# Side-chain swaps in a minibinder against a GAF domain-containing protein

The starting design is an 89-residue minibinder that lays its first strand alongside a strand of its target, a GAF domain-containing protein from unclassified Acidobacteriota. All structures and binding changes described here are computed predictions, not experimental observations.

Target sequence: MGQFNFSELGKKIAIETIASERLQLLVTGMADAFGLEIEDVTVMEETNGVLVFRHPKALSKSTVPITLKSVAGQTFKNNKVYVYNNLNEIQHVELFEQFVRKEGGALPIQRMISCPIPGKNSPRGVLQACRKGKSRDNADPFTRADTDTMISLAKLAGAYLWK

Starting binder sequence: LNIVIIVPAMVPFEKGDTLEQIRKKGEKAIKKAYKRFLREEAKGLVTKEELKLIRKGVESGDYKLTLTLPKNRKTWRATVPLEIEVKNN

A model of the two together, with the target as the first chain:
């Protein structure tokens, strides 16, 4: 906890004028907040009725339909924060999960927080963070403090990421 | 902004189940999912007040299963969305 400073991150993003640098600050901050690698988090922006990955860059040419069939689509459509501490037991289809498994040596995703990025009339996008492990015992659960932190990061993204 | 905690359940729905059998199995699965949530997640994830509201919802039958059929098997995968309202002051 003491290594992550939300206030300092917020100040840095707020004054940064280069969009790609704001994204990098958010991605690094999100990973640091949850003790993750940057490939374990994602930033998606709504564009023309679909979600487009802004991070990871490897998925930047991929889109996610805004439907209830995916965690990201559900998050956006319902405008609610979704917490999974048993994700490996739940049948789902996620492009980000497939990417993480390929990059992470086939370790399953055990935990996920998926949070809408606030917008004026509807969300602007979706943030997600995941923890991998052979079993749930190998991946710390996401807590209420983690969930509150993710909500705060999403508010920061909504305010500054795409000014 | 509401937080939805997704808890898995296994439901033994079978061909030939009556509507009443389906309802009873679903209710049992929701209660099992709630007990698992209590054991494994609730501490550190929800406040005591939020837990009281979740318990009331489970006891009164307010929660629903979201069903996913894994490859036409006897045991359906389901999820229970336990929802809490976050007060913004």
């Amino acid at each position: 906890m003491g290594q992550f400073n939300f206030s300092e991150l917020g100040k840095k993003i707020a004054i940064e004028t280069i969009a790609s640098e704001r994204l990098q600050l958010l991605v690094t901050g999100m990973a640091d907040a949850f003790g993750l690698e940057i490939e374990d988090v994602t930033v998606m922006e709504e564009t023309n009725g679909v979600l487009v990955f802004r991070h990871p860059k490897a998925l930047s040419k991929s889109t996610v339909p805004i439907t209830l069939k995916s965690v990201a689509g559900q998050t956006f459509k319902n405008n609610k924060v979704y917490v999974y501490n048993n994700l490996n037991e739940i049948q789902h289809v996620e492009l980000f999960e497939q990417f993480v498994r390929k990059e992470g040596g086939a370790l399953p995703i055990q935990r996920m927080i998926s949070c809408p990025i606030p917008g004026k009339n509807s969300p602007r996008g979706v943030l997600q963070a995941c923890r991998k492990g052979k079993s749930r015992d190998n991946a710390d659960p996401f807590t209420r403090a983690d969930t509150d932190t993710m909500i705060s990061l999403a508010k920061l993204a909504g305010a500054y990421l795409w000014k | 902004l509401n937080i939805v905690i997704i808890v898995p359940a296994m439901v033994p729905f079978e061909k030939g189940d009556t509507l009443e059998q389906i309802r009873k199995k679903g209710e049992k699965a929701i209660k099992k999912a709630y007990k698992r949530f209590l054991r494994e997640e609730a501490k550190g994830l929800v406040t005591k007040e939020e837990l009281k509201l979740i318990r009331k919802g489970v006891e009164s039958g307010d929660y629903k299963l979201t069903l996913t059929l894994p490859k036409n098997r006897k045991t359906w995968r389901a999820t229970v969305p336990l929802e809490i309202e976050v007060k913004n002051n």

The binder's Asn2, Val4 and Ile6 make backbone hydrogen bonds with the target's Val81 and Val83, while its Leu1 and Ile3 reach the target's helical Ile151. From the binder's first helix, Arg36 and Glu41 hydrogen-bond to the target's Asn86, and Gly44 bonds to the backbone of the target's Arg144. That arginine also forms a salt bridge with Glu50 in the binder's second helix.

Each round applies one or more swaps to the incumbent, the best design so far, and is judged against it.

## The edges of the interface

Round 1, T47S/T68S, is expected to reduce affinity. The binder's loop residue Thr47 only grazes the target's Arg144, Thr68 in its second strand has no lasting contact, and neither serine engages the target. The contacts explain little, though serine's weaker preference for strands could matter at position 68. The starting design stays.

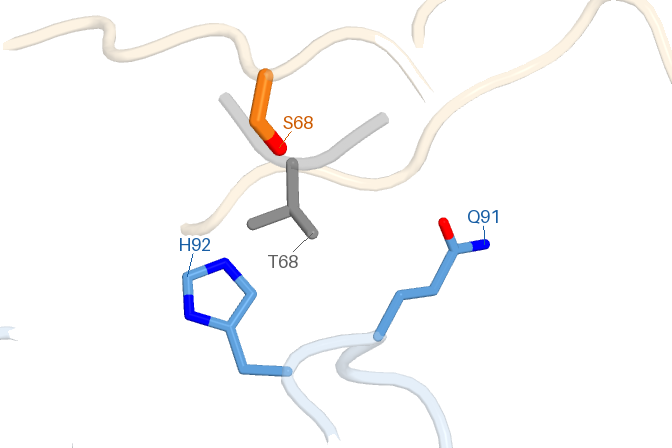
T68S near the target's Gln91 and His92, with the old side chain gray, the new one orange and target residues blue. Throughout, dashed lines are the polar contacts of just the one model drawn; some don't hold up in repeat predictions, and the text doesn't count them.

Round 2 tries M10L, which is predicted to be tolerated, with no real change. Neither methionine nor leucine at this first-strand position holds on to the target. The binder's Ile6 picks up a contact with the target's Ile90, but the swap is not kept.

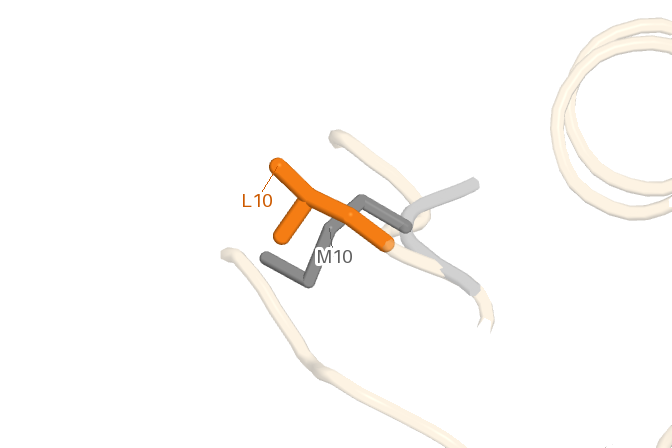
M10L, with no target residue close enough to be drawn.

## The Arg144 region and the paired strand

In round 3, L45Y/L69Y is strongly disfavored by the calculation. Leu45, in the binder's first helix, rests against the target's Thr143. Tyrosine also reaches the target's Val83 and Arg144 and hydrogen-bonds to Thr147, but the binder's Gly44 loses its backbone bond to Arg144. The larger ring may pry the backbones apart. Position 69 stays clear of the target, although a tyrosine there could disturb the binder's fold.

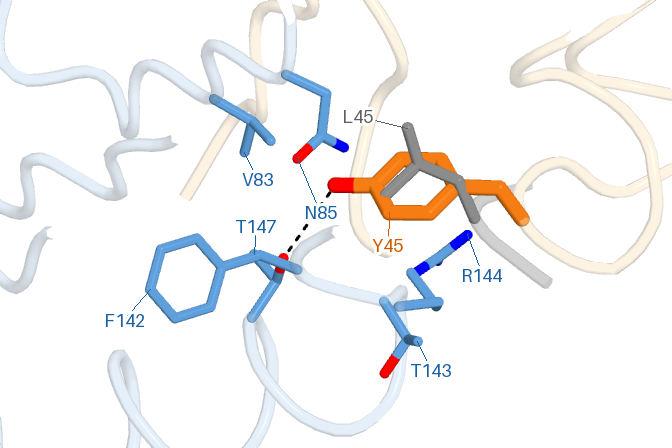
L45Y among the target's Val83, Thr143, Arg144 and Thr147.

Round 4 brings R36K/E50W, expected to reduce affinity sharply. The binder's Arg36 bonds to the target's Asn86 and Glu89, and lysine keeps neither link. Tryptophan gives up Glu50's salt bridge to lie against the target's Val83, Thr143, Arg144 and Thr147, bonding to the backbone of Phe142. The pose shifts, and the binder's Glu41 and Gly44 lose their hydrogen bonds. The added surface apparently cannot repay the lost polar links.

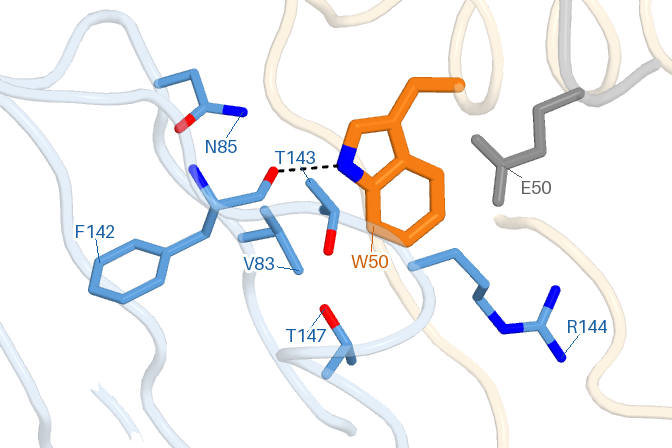
E50W by the target's Val83, Phe142, Thr143, Arg144 and Thr147, with the old binder laid onto the new pose.

E50R/N88S, in round 5, is predicted to be severely damaging. The variant cannot be placed reliably on the target, so its contacts are unknown. The binder's loop residue Asn88 has no persistent contact to lose, while arginine at position 50 replaces the partner of the target's Arg144 with a like charge. Repulsion is a plausible cause, though the swaps are not separated.

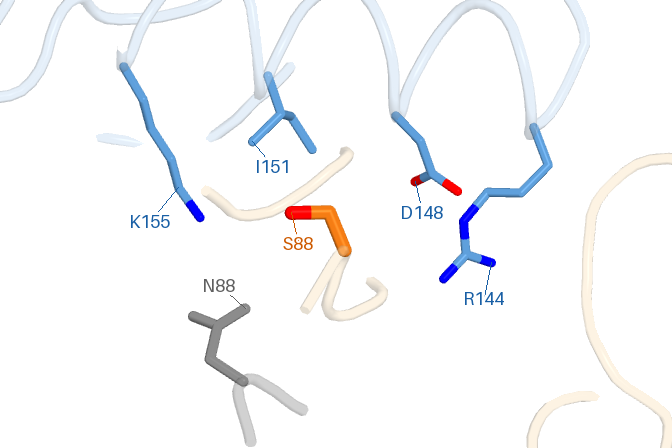
N88S near the target's Arg144, Asp148, Ile151 and Lys155, with the variant laid onto the earlier design's pose.

The calculation strongly disfavors round 6, I3V/I5V, which shortens two side chains in the binder's first strand. Ile3 lies against the target's Arg144, Thr147 and Ile151, whereas valine keeps only Thr147 of these and adds Val81. Position 5 just brushes the target's Val83 either way. Lost reach at position 3 is the likelier explanation, but position 5 may matter within the binder.

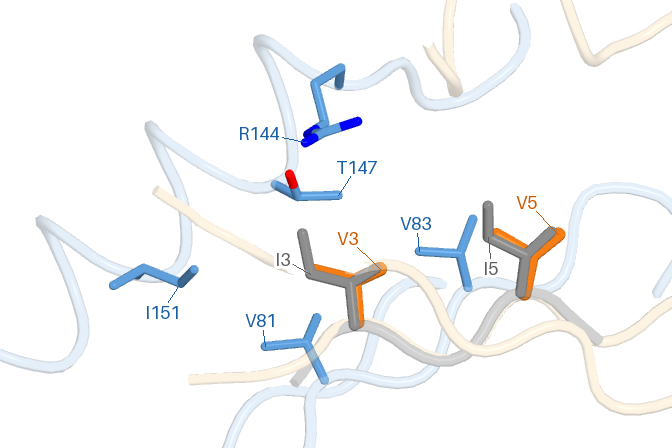
I3V/I5V facing the target's Val81, Val83, Arg144, Thr147 and Ile151.

Round 7, G44D, is expected to leave affinity about the same. Aspartate preserves the backbone bond from the binder's first helix to the target's Arg144 and adds a contact with Thr143. There seems to be room for this side chain but little reward, and the starting design remains the incumbent.

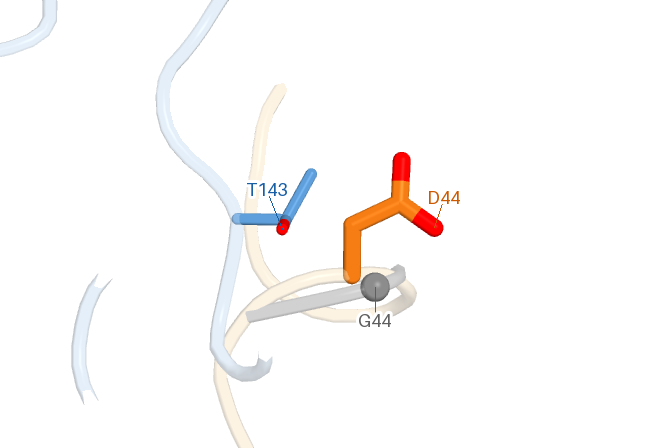
G44D beside the target's Thr143.

## The outer strands and the first helix

Round 8 makes P81I, which is predicted to be advantageous. Neither residue at this site in the binder's third strand engages the target, so the effect is probably indirect: isoleucine suits a strand and restores the backbone NH that proline lacks. Elsewhere, the binder's Pro8 meets the target's Ile90, Arg36 settles against Arg136 and Glu41 bonds to Asn85, while the binder's Ile3 slips off Ile151. This variant becomes the incumbent.

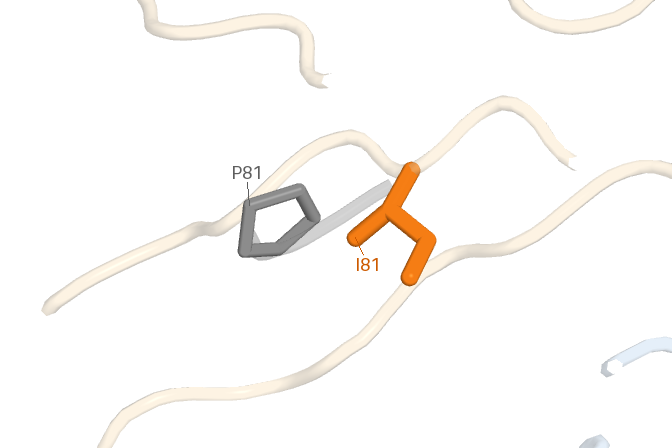
P81I, with the old binder laid onto the new pose and no target residue close enough to be drawn.

For P70Y/T75K, in round 9, the calculation shows no preference. In the binder's second strand, tyrosine turns Pro70's glancing contact with the target's Gln91 into a firmer one, while third-strand position 75 stays out of reach. The binder's Thr79 loses a hydrogen bond to the Gln91 backbone, perhaps offsetting the gain. Neither swap is carried forward.

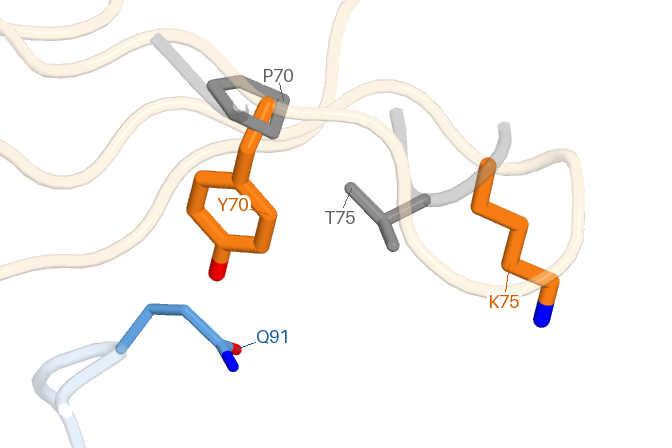
P70Y/T75K, shown with the target's Gln91.

Round 10 repeats M10L on the new incumbent, and it is again predicted to be neutral. The binder's Met10 now leans on the target's Glu89, and leucine does likewise, suggesting that either nonpolar chain serves. Methionine stays.

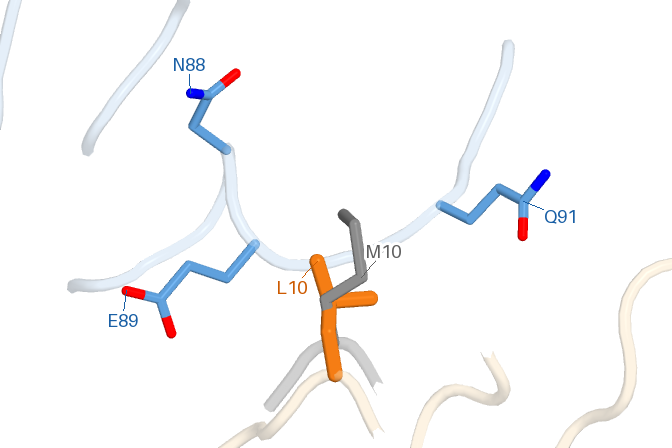
M10L near the target's Asn88, Glu89 and Gln91.

Round 11 combines K24R/G44D in the binder's first helix, with no appreciable change in expected affinity. Position 24 is away from the target, and Asp44 keeps the backbone bond to the target's Arg144. The binder's Ile3 regains Ile151, while its Arg36 and Glu40 disengage from the target's Arg136, so that salt bridge looks dispensable. The incumbent stands.

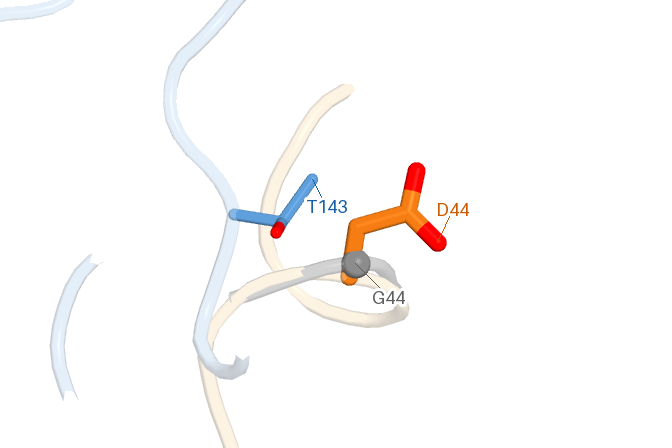
G44D next to the target's Thr143.

E41L/A78R, in round 12, is predicted to be damaging. The binder's Glu41 hydrogen-bonds to the target's Asn85 and Asn86, whose amides a leucine can only skim. In the binder's third strand, arginine loses Ala78's faint contact with the target's Gln91, and neighboring Thr79 loses its bond to that residue. Either swap could be responsible.

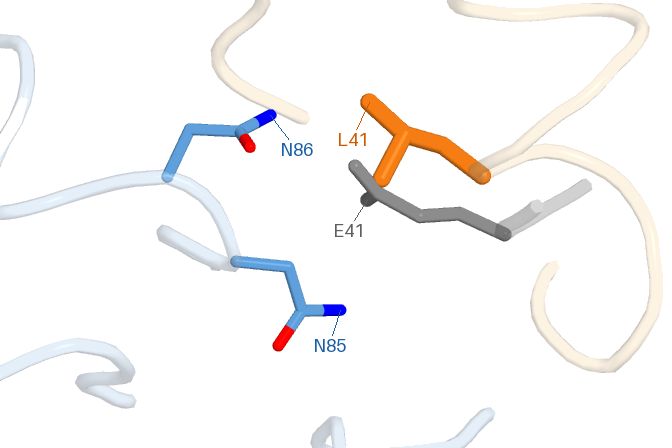
E41L opposite the target's Asn85 and Asn86.

Round 13, E50D/E85S, is disfavored by the calculation. Aspartate retains the charge of the binder's Glu50 but appears too short to reach the target's Arg144. Serine removes the packing and salt bridge between the binder's third-strand Glu85 and the target's Lys80. The binder's Leu45 also loses a backbone bond to Arg144. With both bridges gone together, their separate worth is unknown.

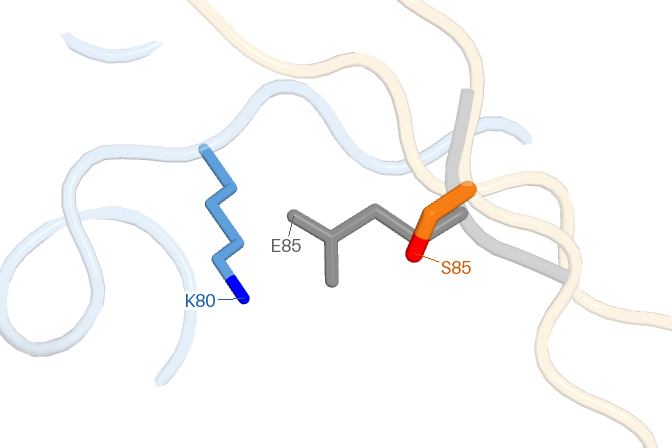
E85S beside the target's Lys80.

Round 14 tests A78V alone, and it is expected to reduce affinity. Like arginine earlier, valine at this binder position loses the light contact with the target's Gln91, and the bond from the binder's Thr79 goes too. That bond also disappears in neutral round 9, so it is an incomplete explanation. Position 78 may simply need a small side chain.

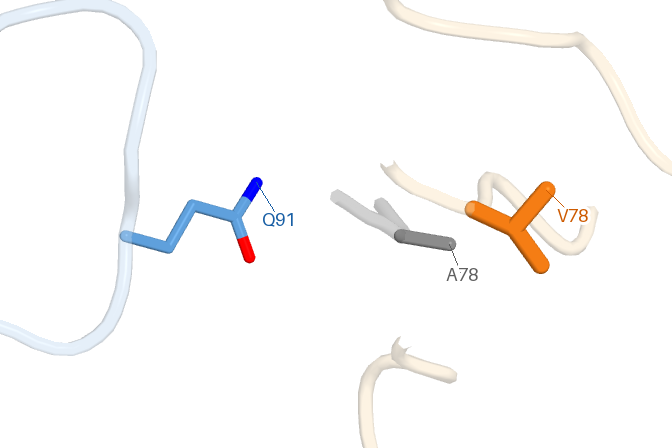
A78V near the target's Gln91.

In round 15, L45I/P70R is predicted to be tolerated without gain and is not adopted. Isoleucine reproduces the binder's Leu45 contacts with the target's Val83 and Thr143, along with the backbone bond to Arg144. An aliphatic chain of this size seems to fit. The binder's Arg70 makes only fleeting contact with the target's Gln91 and His92.

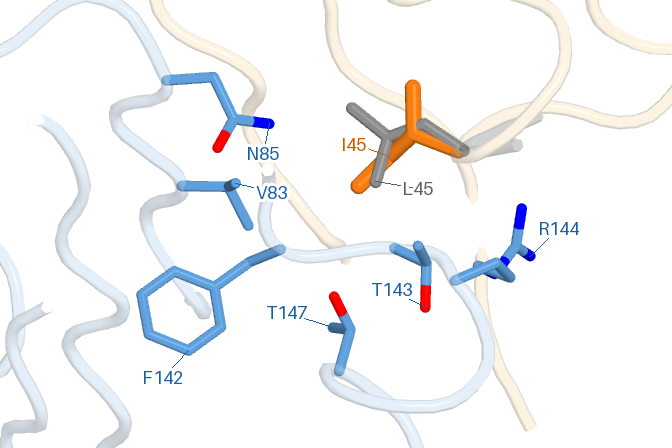
L45I among the target's Val83, Thr143, Arg144 and Thr147.

## The first strand and the target's Asn86 loop

Round 16, P8N/P70D, is expected to enhance affinity. The binder's Pro8 sits against the target's Asn86, Glu89 and Ile90, but cannot donate a hydrogen bond. Asparagine stays against Asn86 and Ile90 and adds hydrogen bonding with Asn86 that involves both backbones, while the binder's Met10 gains a backbone bond to Glu89. Asp70 leaves the target altogether.

The new bonds plausibly extend the strand pairing, outweighing the loss of the binder's Arg36 salt bridge to Glu89 and its Glu41 bond to Asn86. Removing the proline at position 70 could also contribute. Both swaps enter the incumbent.

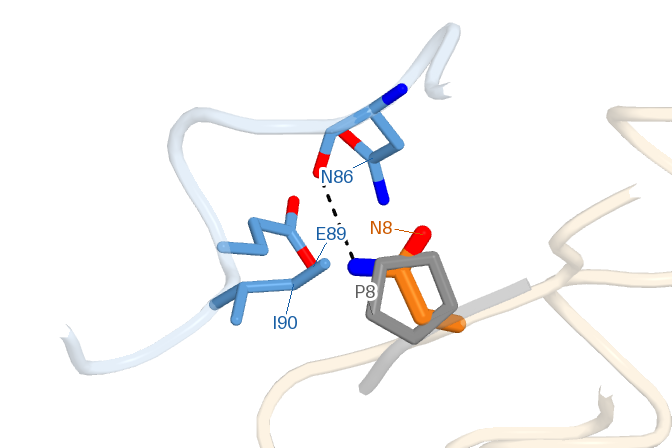
P8N against the target's Asn86, Glu89 and Ile90.

The calculation disfavors M10L/V46F in round 17. Leucine still touches the target's Glu89 but loses the backbone bond made by the binder's Met10. In the binder's loop, phenylalanine approaches the target's Arg144 as loosely as Val46 does. M10L's earlier neutral results cast suspicion on V46F, but they predate that backbone bond, so the cause remains open. The incumbent is retained.

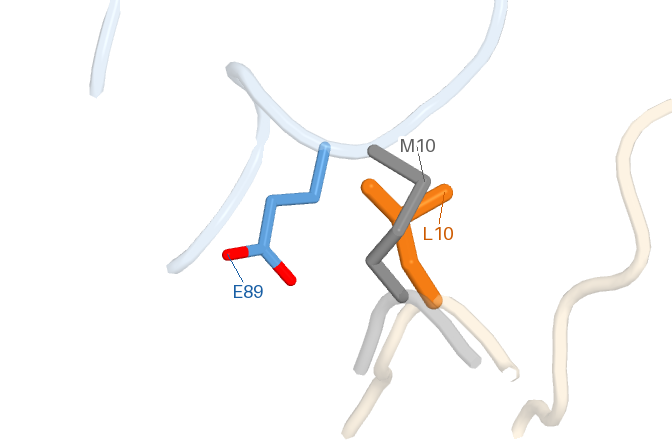
M10L alongside the target's Glu89.

## What this target wants from a binder

The best design comes from round 16 and carries P8N/P70D/P81I. Its predicted interface is confident, and its expected affinity is far above that of the starting design.

Final binder sequence: LNIVIIVNAMVPFEKGDTLEQIRKKGEKAIKKAYKRFLREEAKGLVTKEELKLIRKGVESGDYKLTLTLDKNRKTWRATVILEIEVKNN

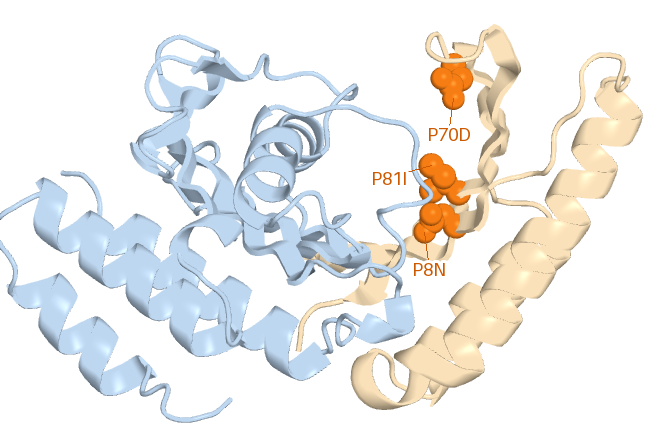
The final complex, with the target pale blue, the binder pale orange and side chains that differ from the start as orange spheres.

The predictions favor a binder strand paired with the target's Val81 and Val83, with hydrogen bonding continued to Asn86 and Glu89. On the binder, that means isoleucine's reach at position 3, nonpolar side chains at 1, 4 and 6, and asparagine at 8. Isoleucine is preferred to proline at binder position 81, probably for the strand's own sake.

Around the target's Arg144, the predictions favor intact backbone bonds from binder positions 44 and 45, leucine or isoleucine at 45, and a full-length glutamate at 50. Glutamates at binder positions 41 and 85 suit the target's Asn85 and Lys80, respectively. Most of these preferences are inferred from paired swaps.

The changes to avoid, by the same calculations, are aromatic bulk at binder positions 45 and 50, a positive charge facing the target's Arg144, shortened side chains at 3 and 50, and enlargement of the binder's Ala78. Extra contact appears to be a poor trade when it displaces the hydrogen bonds that hold the two backbones together.